# Tuning a nanobody against D,D-heptose 1,7-bisphosphate phosphatase

The target is a D,D-heptose 1,7-bisphosphate phosphatase from Nitrososphaerota, possibly a single domain of it. The site combines helical surface with neighbouring loops, mixing hydrophobic side chains, acidic groups and exposed backbone.

Target sequence: MNKKKAIFLDRDGILNRNRDDYVKDISELEIFPNIENFIKKLQASGFLIIVVSNQSAINRGLTTHSNVDEIHASIQAYLNKFGANIDNFYYCPHTPAENCTCRKPKPGLLIKAIDDFSIDPLSSWMVGDRDSDVDAGESVGCKTIKIQENSCDFENILKTILS

Starting nanobody (VHH): EVQLVESGGGLVQPGGSLRLSCAASGYTSSIYAMGWYRQAPGKGREFVAAITRLGITIYADSVKGRFTISRDNSKNTVYLQMNSLRAEDTAVYYCAANVRGSPRSVYWGQGTQVTVSS

Folding the sequences together gives this model.
Amino acid sequence: MNKKKAIFLDRDGILNRNRDDYVKDISELEIFPNIENFIKKLQASGFLIIVVSNQSAINRGLTTHSNVDEIHASIQAYLNKFGANIDNFYYCPHTPAENCTCRKPKPGLLIKAIDDFSIDPLSSWMVGDRDSDVDAGESVGCKTIKIQENSCDFENILKTILS
Amino acid sequence: EVQLVESGGGLVQPGGSLRLSCAASGYTSSIYAMGWYRQAPGKGREFVAAITRLGITIYADSVKGRFTISRDNSKNTVYLQMNSLRAEDTAVYYCAANVRGSPRSVYWGQGTQVTVSS
Repeated sequence: MNKKKAIFLDRDGILNRNRDDYVKDISELEIFPNIENFIKKLQASGFLIIVVSNQSAINRGLTTHSNVDEIHASIQAYLNKFGANIDNFYYCPHTPAENCTCRKPKPGLLIKAIDDFSIDPLSSWMVGDRDSDVDAGESVGCKTIKIQENSCDFENILKTILS
Repeated sequence: EVQLVESGGGLVQPGGSLRLSCAASGYTSSIYAMGWYRQAPGKGREFVAAITRLGITIYADSVKGRFTISRDNSKNTVYLQMNSLRAEDTAVYYCAANVRGSPRSVYWGQGTQVTVSS
């Protein structure tokens, strides 16, 4: 059975606009234009597309698992209209004080995705807007790209990954 | 630049064991993960195992429980202990290293042949 390659993506600041007060429900969700083309090109090159995000607003009492699931369903529905698809969404609901194993930069979500999808991490990438994304990706052996949050720098990401 | 040299390949009977070594030299402080791939004749290169600087290990499903990857940081060397070898493990085994801040993000060794045959 062949191992698969993946693009691991942060959500906030990469696929939708980051908010300092958190994206707590669909009314606060602003999906960036052109993510569909970005995702389609990566999929066409044989990558699984997997979202891994920290969603501590849940355990801070500012939103719920149900609301976060609805946000993810909304992003997926948007992408599906254009023939693009995310293979799975993983998120961590914990605050830093909870000392979990899954909140980035800890690798728990990446390890779970690697196991669930039989991923080769050394042929895979982690793309995010924070040092914690880079640290999580490198800890499992992924190549990494850090961009400025909300920059929508998809052309440069594609050039780096697909070159 | 980083150079990788594999050793330890050879001919072994089914059920036998081999230990592969990969020695890294050059600018090794920027290596954050090392691993093994293999390529059988007429097939694509496939992932076998990896170990990161933090000691996290990852294995292909086909080798879990039979192969063990380990690292000797004092010598910049990664080992692949291969037990309970099967005919389908026959391949050229390549060492790979993922490197931070280099013109290349990945370096490859030349490969070492493993042949499992009665």

Numbering runs sequentially along each chain, without an antibody scheme. All structures and binding effects here are computed, not measured.

At the start, the binder's CDR2 lies against target Ile111, Ile114 and Ser139, while its framework residues Tyr37 and Phe47 meet the target loop from Asp120 to Leu122. Each mutant is built on, and compared with, the best design so far, which I call the working design.

## 1. I56V

The I56V variant is predicted to bind far worse. In CDR2, Ile56 rests against target Pro107, Ile111 and Ser139. Valine, one carbon shorter, only grazes the last two. The binder also shifts, and its Tyr59 and Ala60 lose contact with target Lys3. The thinner packing may be what unsettles it. Ile56 stays.

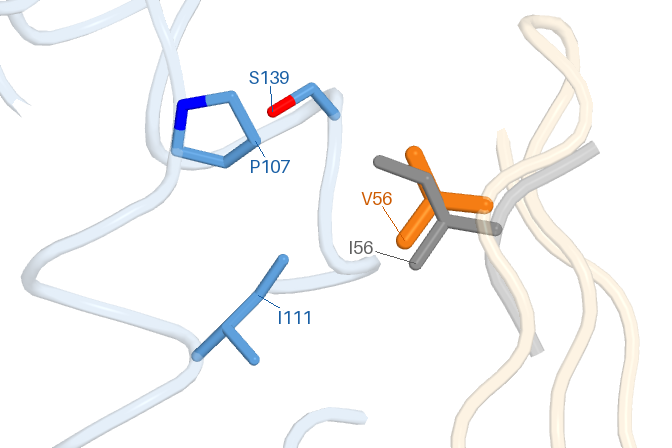
I56V beside target Pro107, Ile111 and Ser139, with the old side chain gray, the new one orange and target residues blue. Dashes in these pictures mark polar contacts in a single prediction; some don't hold up in repeat predictions, and the text doesn't count them.

## 2. I56M/Y59R/N98V

This variant is one to drop, with much weaker binding expected. It has no reliable placement on the target. Methionine puts a longer, more flexible chain at 56, and arginine adds charge at 59 in CDR2. In CDR3, valine cannot make Asn98's hydrogen bonds to the backbone of target Leu122 and Gly141. Any of these could contribute.

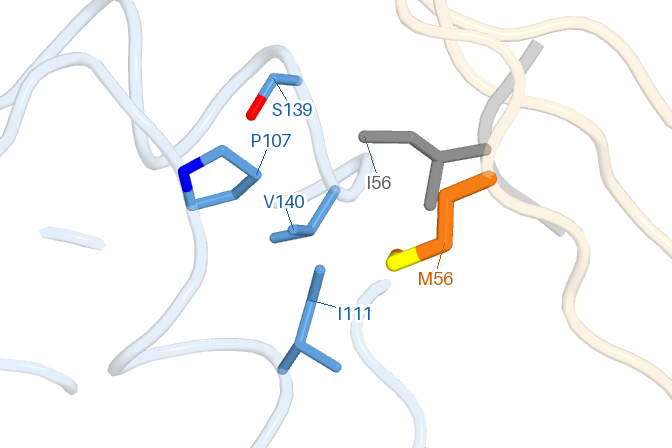
I56M with target Pro107, Ile111, Ser139 and Val140.

## 3. L54V

The predicted affinity of L54V comes out ahead, making it the working design. Both leucine and valine at this CDR2 position sit against target Ser139. A compact side chain may suit that small polar neighbour, but the contacts don't really explain the gain. Binder Tyr59 and Ala60 lose their Lys3 contacts here too, so those look dispensable.

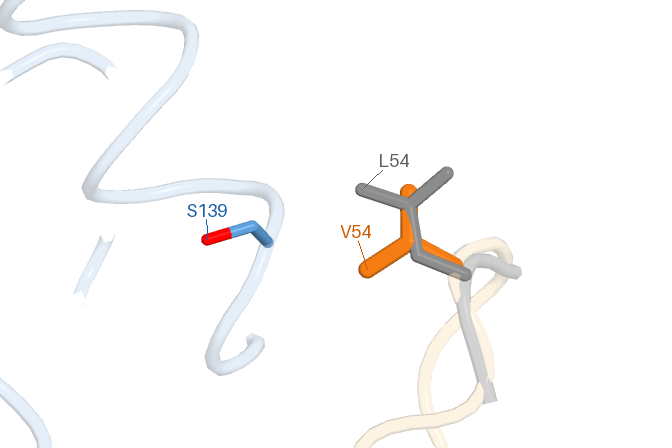
L54V next to target Ser139.

## 4. I56V

With Val54 in place, the I56V mutant should bind about as well as the working design, which stays unchanged. Ile56 contacts target Pro107 and Ser139, whereas valine contacts Ile111 and Ser139, trading one hydrophobic partner for another. Compared with the first mutant, this suggests that a substitution's cost depends on its neighbours.

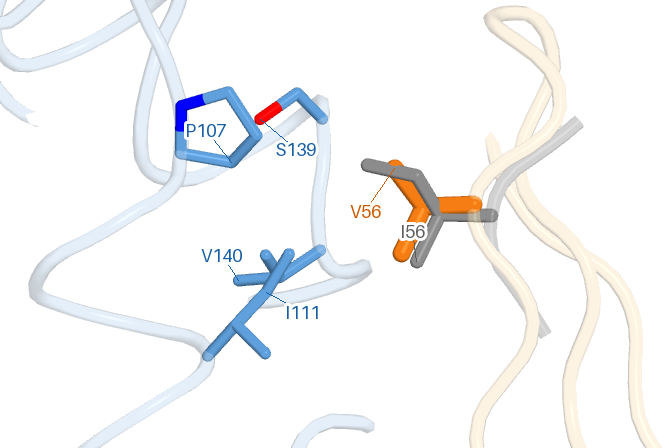
I56V among target Pro107, Ile111, Ser139 and Val140.

## 5. G35I

The G35I variant probably binds far worse, going by the model, and is discarded. Gly35 in CDR1 just brushes target Leu122, and isoleucine finds no stable partner. The binder shifts, gaining contacts through Phe47, Thr52 and Val54. However, its Tyr32 loses both packing and a hydrogen bond with target Cys142, and its Ala33 leaves target Gly141. Possibly there is no room for a side chain at 35.

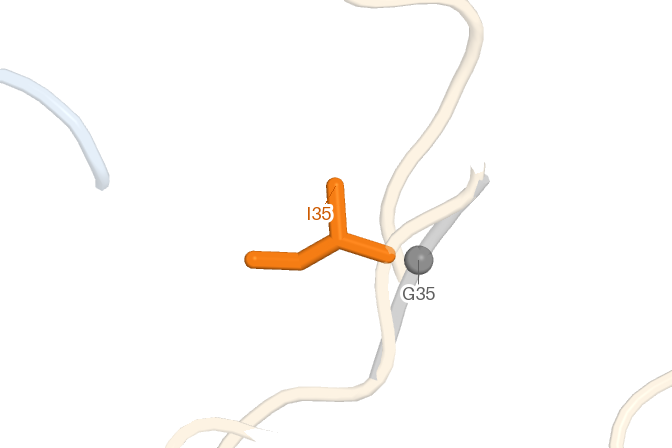
G35I, with the old binder laid onto the new pose and no target residue close enough to draw.

## 6. T52L/R100Y

Drop this variant: predicted binding is far worse, with no dependable docking. Thr52 in CDR2 hydrogen-bonds to the backbone of target Ser139 and nestles against Ser139 and Val140. Arg100 in CDR3 forms a salt bridge with target Glu138. Leucine lacks the hydroxyl and tyrosine lacks the charge, so either loss could matter.

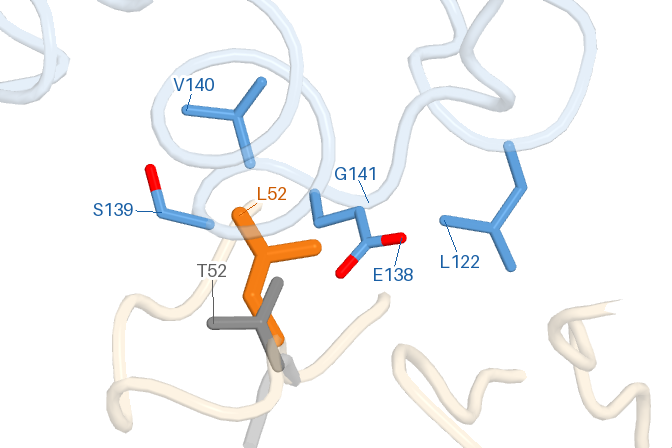
T52L laid onto the earlier design's pose, near target Leu122 and Glu138 through Gly141.

## 7. G35P

The modelled affinity of G35P comes out far behind, so glycine stays. The light touch on target Leu122 gives way to a complex that cannot be placed with confidence. Proline adds bulk, restricts the backbone and removes an amide hydrogen, which could disturb the nanobody's own strand.

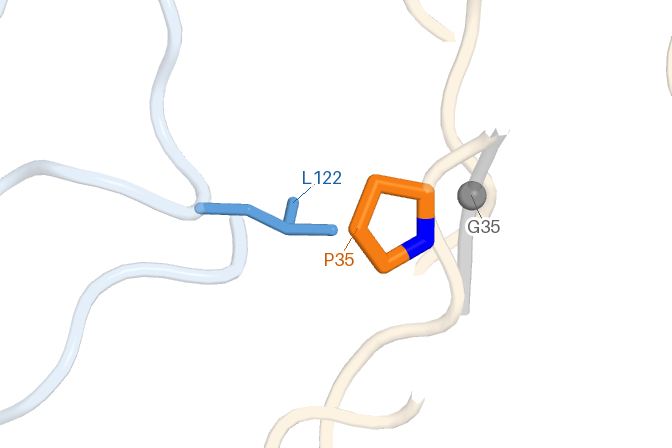
G35P laid onto the earlier design's pose, beside target Leu122.

## 8. P103S/V106L

This mutant should bind more tightly, and it becomes the working design. Both substitutions are in CDR3. Val106 only skims target Leu122 and Lys143, while the longer leucine settles against Leu122. Pro103 has no steady partner, and serine only grazes target Trp125. Binder Ala33 also gains contact with Leu122 as Asn98 stops packing there. Better hydrophobic cover of Leu122 is a plausible reason, though neither substitution is tested alone.

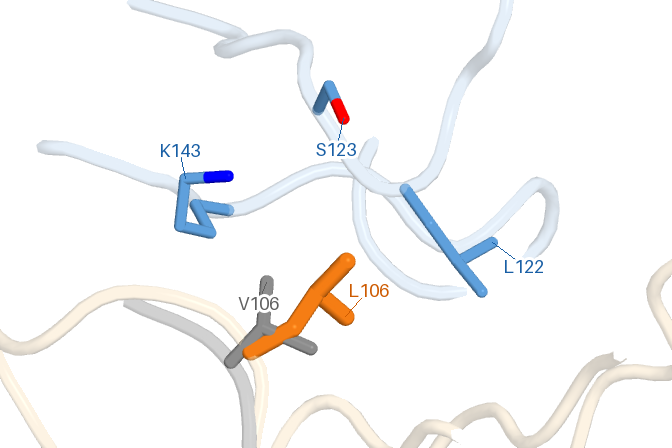
V106L with target Leu122, Ser123 and Lys143.

## 9. G35M/T52A/I56K

This variant is expected to bind far worse and is set aside. No convincing arrangement of the complex emerges. Methionine adds bulk at 35, alanine removes Thr52's hydrogen bond to target Ser139, and lysine brings charge to the hydrophobic spot by target Pro107. Their effects cannot be separated.

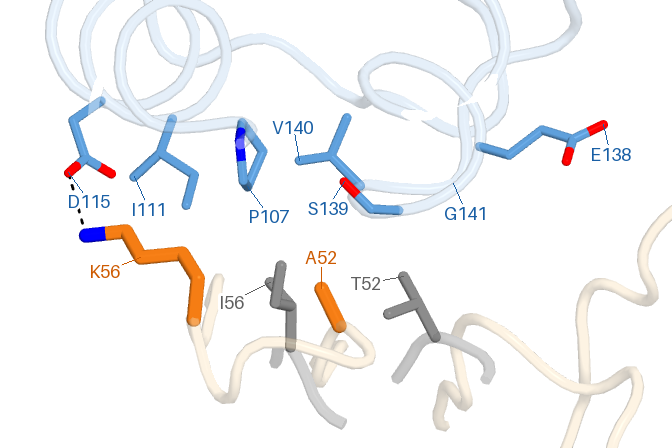
T52A and I56K near target Pro107, Ile111, Asp115 and Glu138 through Gly141.

## 10. I56V

With the altered CDR3, I56V gives no gain and no loss in predicted binding, so Ile56 remains. Valine gives up target Pro107 and Ser139 and leans on Ile111 instead. Again, the exchange appears roughly even.

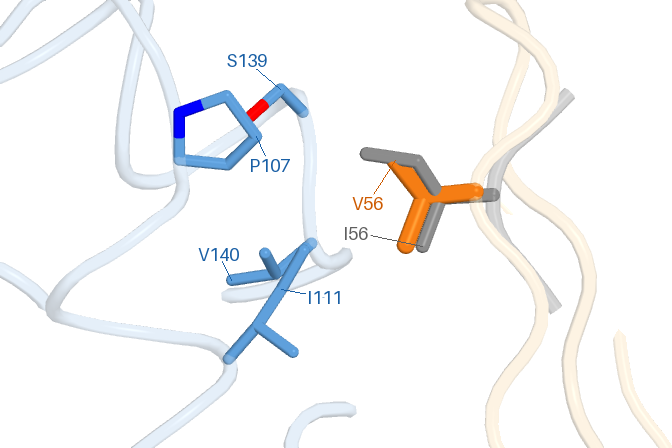
I56V alongside target Pro107, Ile111, Ser139 and Val140.

## 11. M34T/S103R

This variant's computed affinity comes out about even, and neither substitution is kept. Position 34 in CDR1 stays at the fringe of target Leu122, and position 103 at the fringe of target Trp125. Such marginal contacts may explain the tolerance. Binder Tyr37 loses a hydrogen bond to target Ser123 without evident net cost.

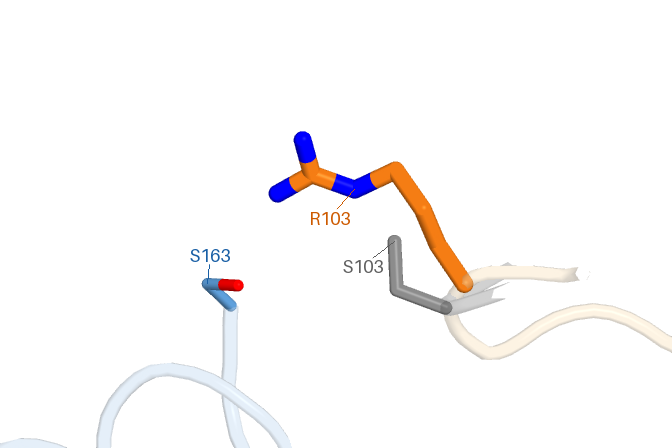
S103R near target Ser163.

## 12. I31L/Y32F/R100A

This mutant should bind much less tightly than the working design and is rejected. In CDR1, position 31 has no steady contact either way. Phe32 keeps tyrosine's packing against target Glu138, Gly141 and Cys142, but without the hydroxyl it loses the hydrogen bonds to the backbone of Cys142 and Lys143. Ala100 gives up the Glu138 salt bridge. These polar losses are the likely cause, in unknown proportion.

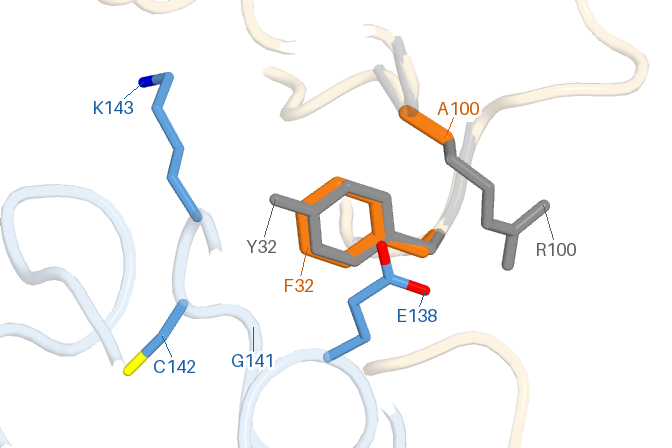
Y32F and R100A with target Glu138, Gly141, Cys142 and Lys143.

## 13. R53T/I56V/V99A

This variant is predicted to bind better, and all three substitutions enter the working design. Val56 again trades target Pro107 and Ser139 for Ile111, and binder Ala33 loses contact with target Leu122. Position 53 in CDR2 and position 99 in CDR3 have no stable target contact before or after. Since I56V alone is neutral on this background, the other substitutions presumably contribute, perhaps through loop shape. The contacts don't show how.

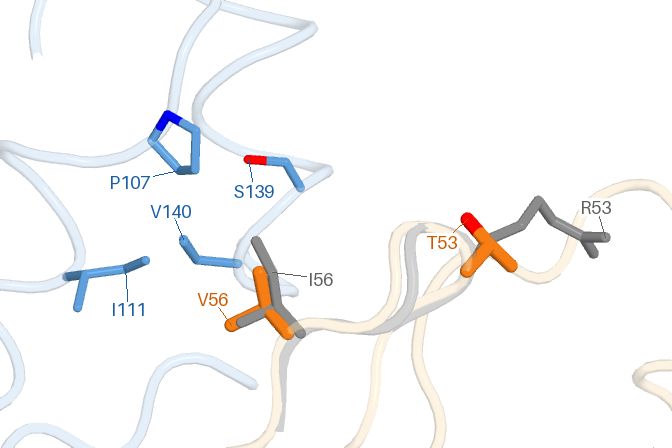
I56V and R53T, with target Pro107, Ile111, Ser139 and Val140.

## 14. R104G

R104G brings no real gain or loss in modelled binding, so arginine stays. Arg104 in CDR3 lies against target Trp125 and Thr160. Glycine abandons that packing, but its backbone hydrogen-bonds to target Lys143, which may compensate.

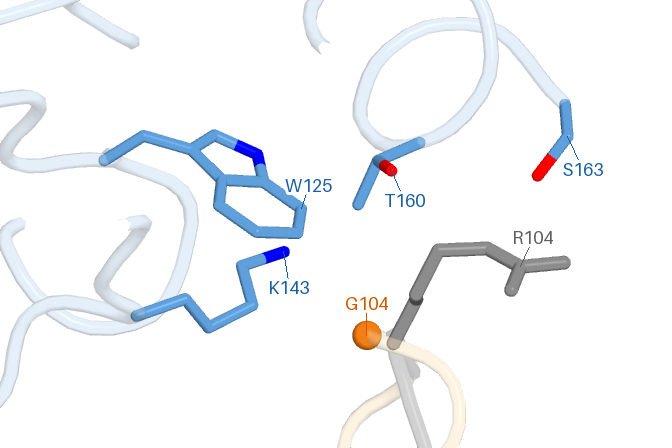
R104G with target Trp125, Lys143, Thr160 and Ser163.

## 15. G35W

The predicted affinity of G35W falls far behind, and it is not kept. Tryptophan puts the largest side chain where glycine just reaches target Leu122, and no trustworthy binding mode results. Crowding would fit this and every other replacement tried at 35.

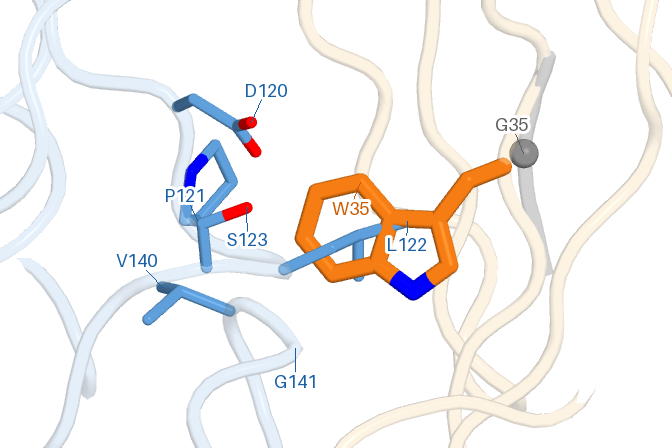
G35W laid onto the earlier design's pose, near target Asp120 through Ser123, Val140 and Gly141.

## 16. Y59D

The Y59D mutant should bind much as the working design does, so it is not adopted. By now Tyr59 only brushes target Lys3. Aspartate could in principle pair with that lysine, but it makes no steady contact.

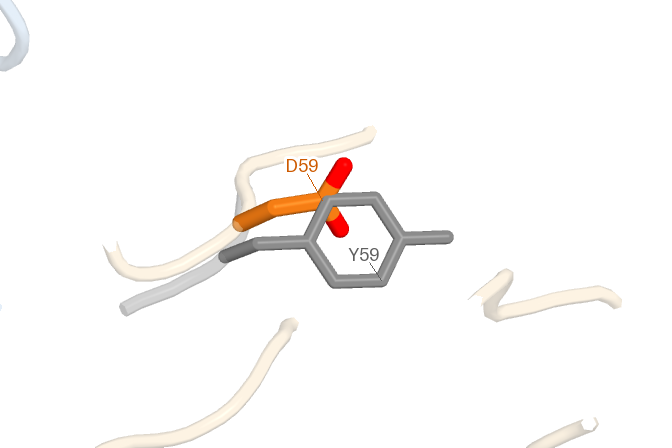
Y59D, with no target residue close enough to draw.

## 17. V56S/L106I

This variant probably binds worse, according to the model, and is dropped. Ser56 exchanges hydrophobic contact with target Ile111 for a hydrogen bond to the backbone of target Ser139. Ile106 still meets target Leu122. Elsewhere in the binder, Ala50 leaves Leu122, Asn98 regains packing there, and Arg104's backbone bonds to target Lys143. The new hydrogen bonds apparently don't repay the lost packing, though either substitution could be responsible.

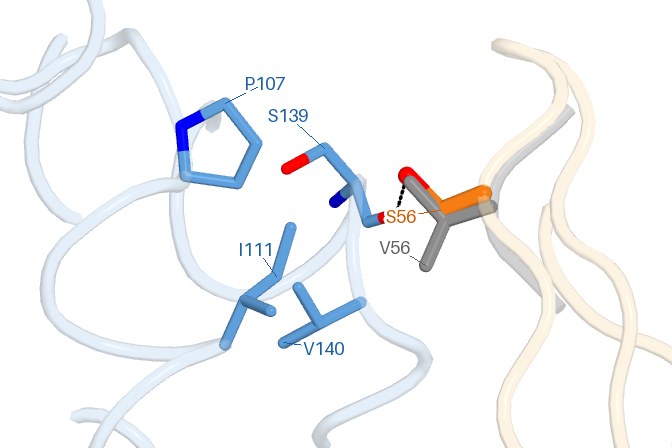
V56S with target Pro107, Ile111, Ser139 and Val140.

## What this target wants from a binder

The best design is mutant 13, which carries R53T/L54V/I56V/V99A/P103S/V106L. It is predicted to bind far better than the start, with a confidently modelled interface.

Final sequence: EVQLVESGGGLVQPGGSLRLSCAASGYTSSIYAMGWYRQAPGKGREFVAAITTVGVTIYADSVKGRFTISRDNSKNTVYLQMNSLRAEDTAVYYCAANARGSSRSLYWGQGTQVTVSS

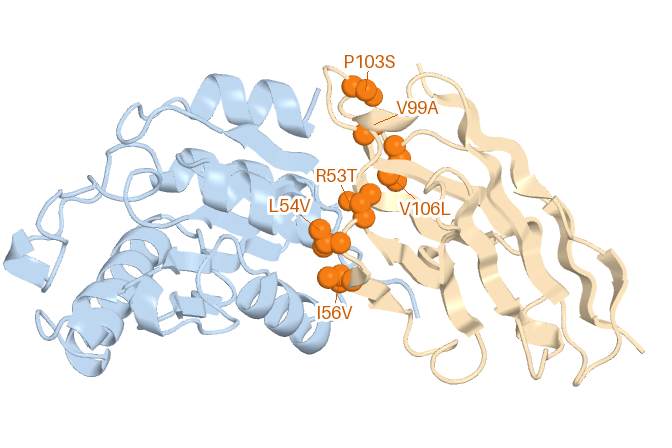
The final complex, with the target pale blue, the binder pale orange and side chains that differ from the start as orange spheres.

The predictions favor hydrophobic cover for target Leu122, supplied by binder Tyr37, Phe47, Ala50 and Leu106. Beside it, binder Val56 meets target Ile111, and binder Ile58 meets target Ile114 and Pro121. Valine beats leucine at 54, and with it in place either valine or isoleucine serves at 56.

They also favor keeping the polar contacts around that patch. Binder Tyr32, Thr52 and Asn98 hydrogen-bond to the target backbone at Cys142, Ser139 and Leu122/Gly141 respectively, while binder Arg100 pairs with target Glu138. Every mutant altering these binder residues fares far worse, though always with other substitutions present. Binder Tyr37 also bonds to target Asp120 and Ser123, and binder Lys64 pairs with target Asp115, but neither binder residue is varied.

Binder positions 34, 59, 103 and 104 tolerate the changes tried. The predictions argue against losing hydrophobic character at 56, although that evidence comes from combined substitutions. Most clearly, they argue against replacing Gly35.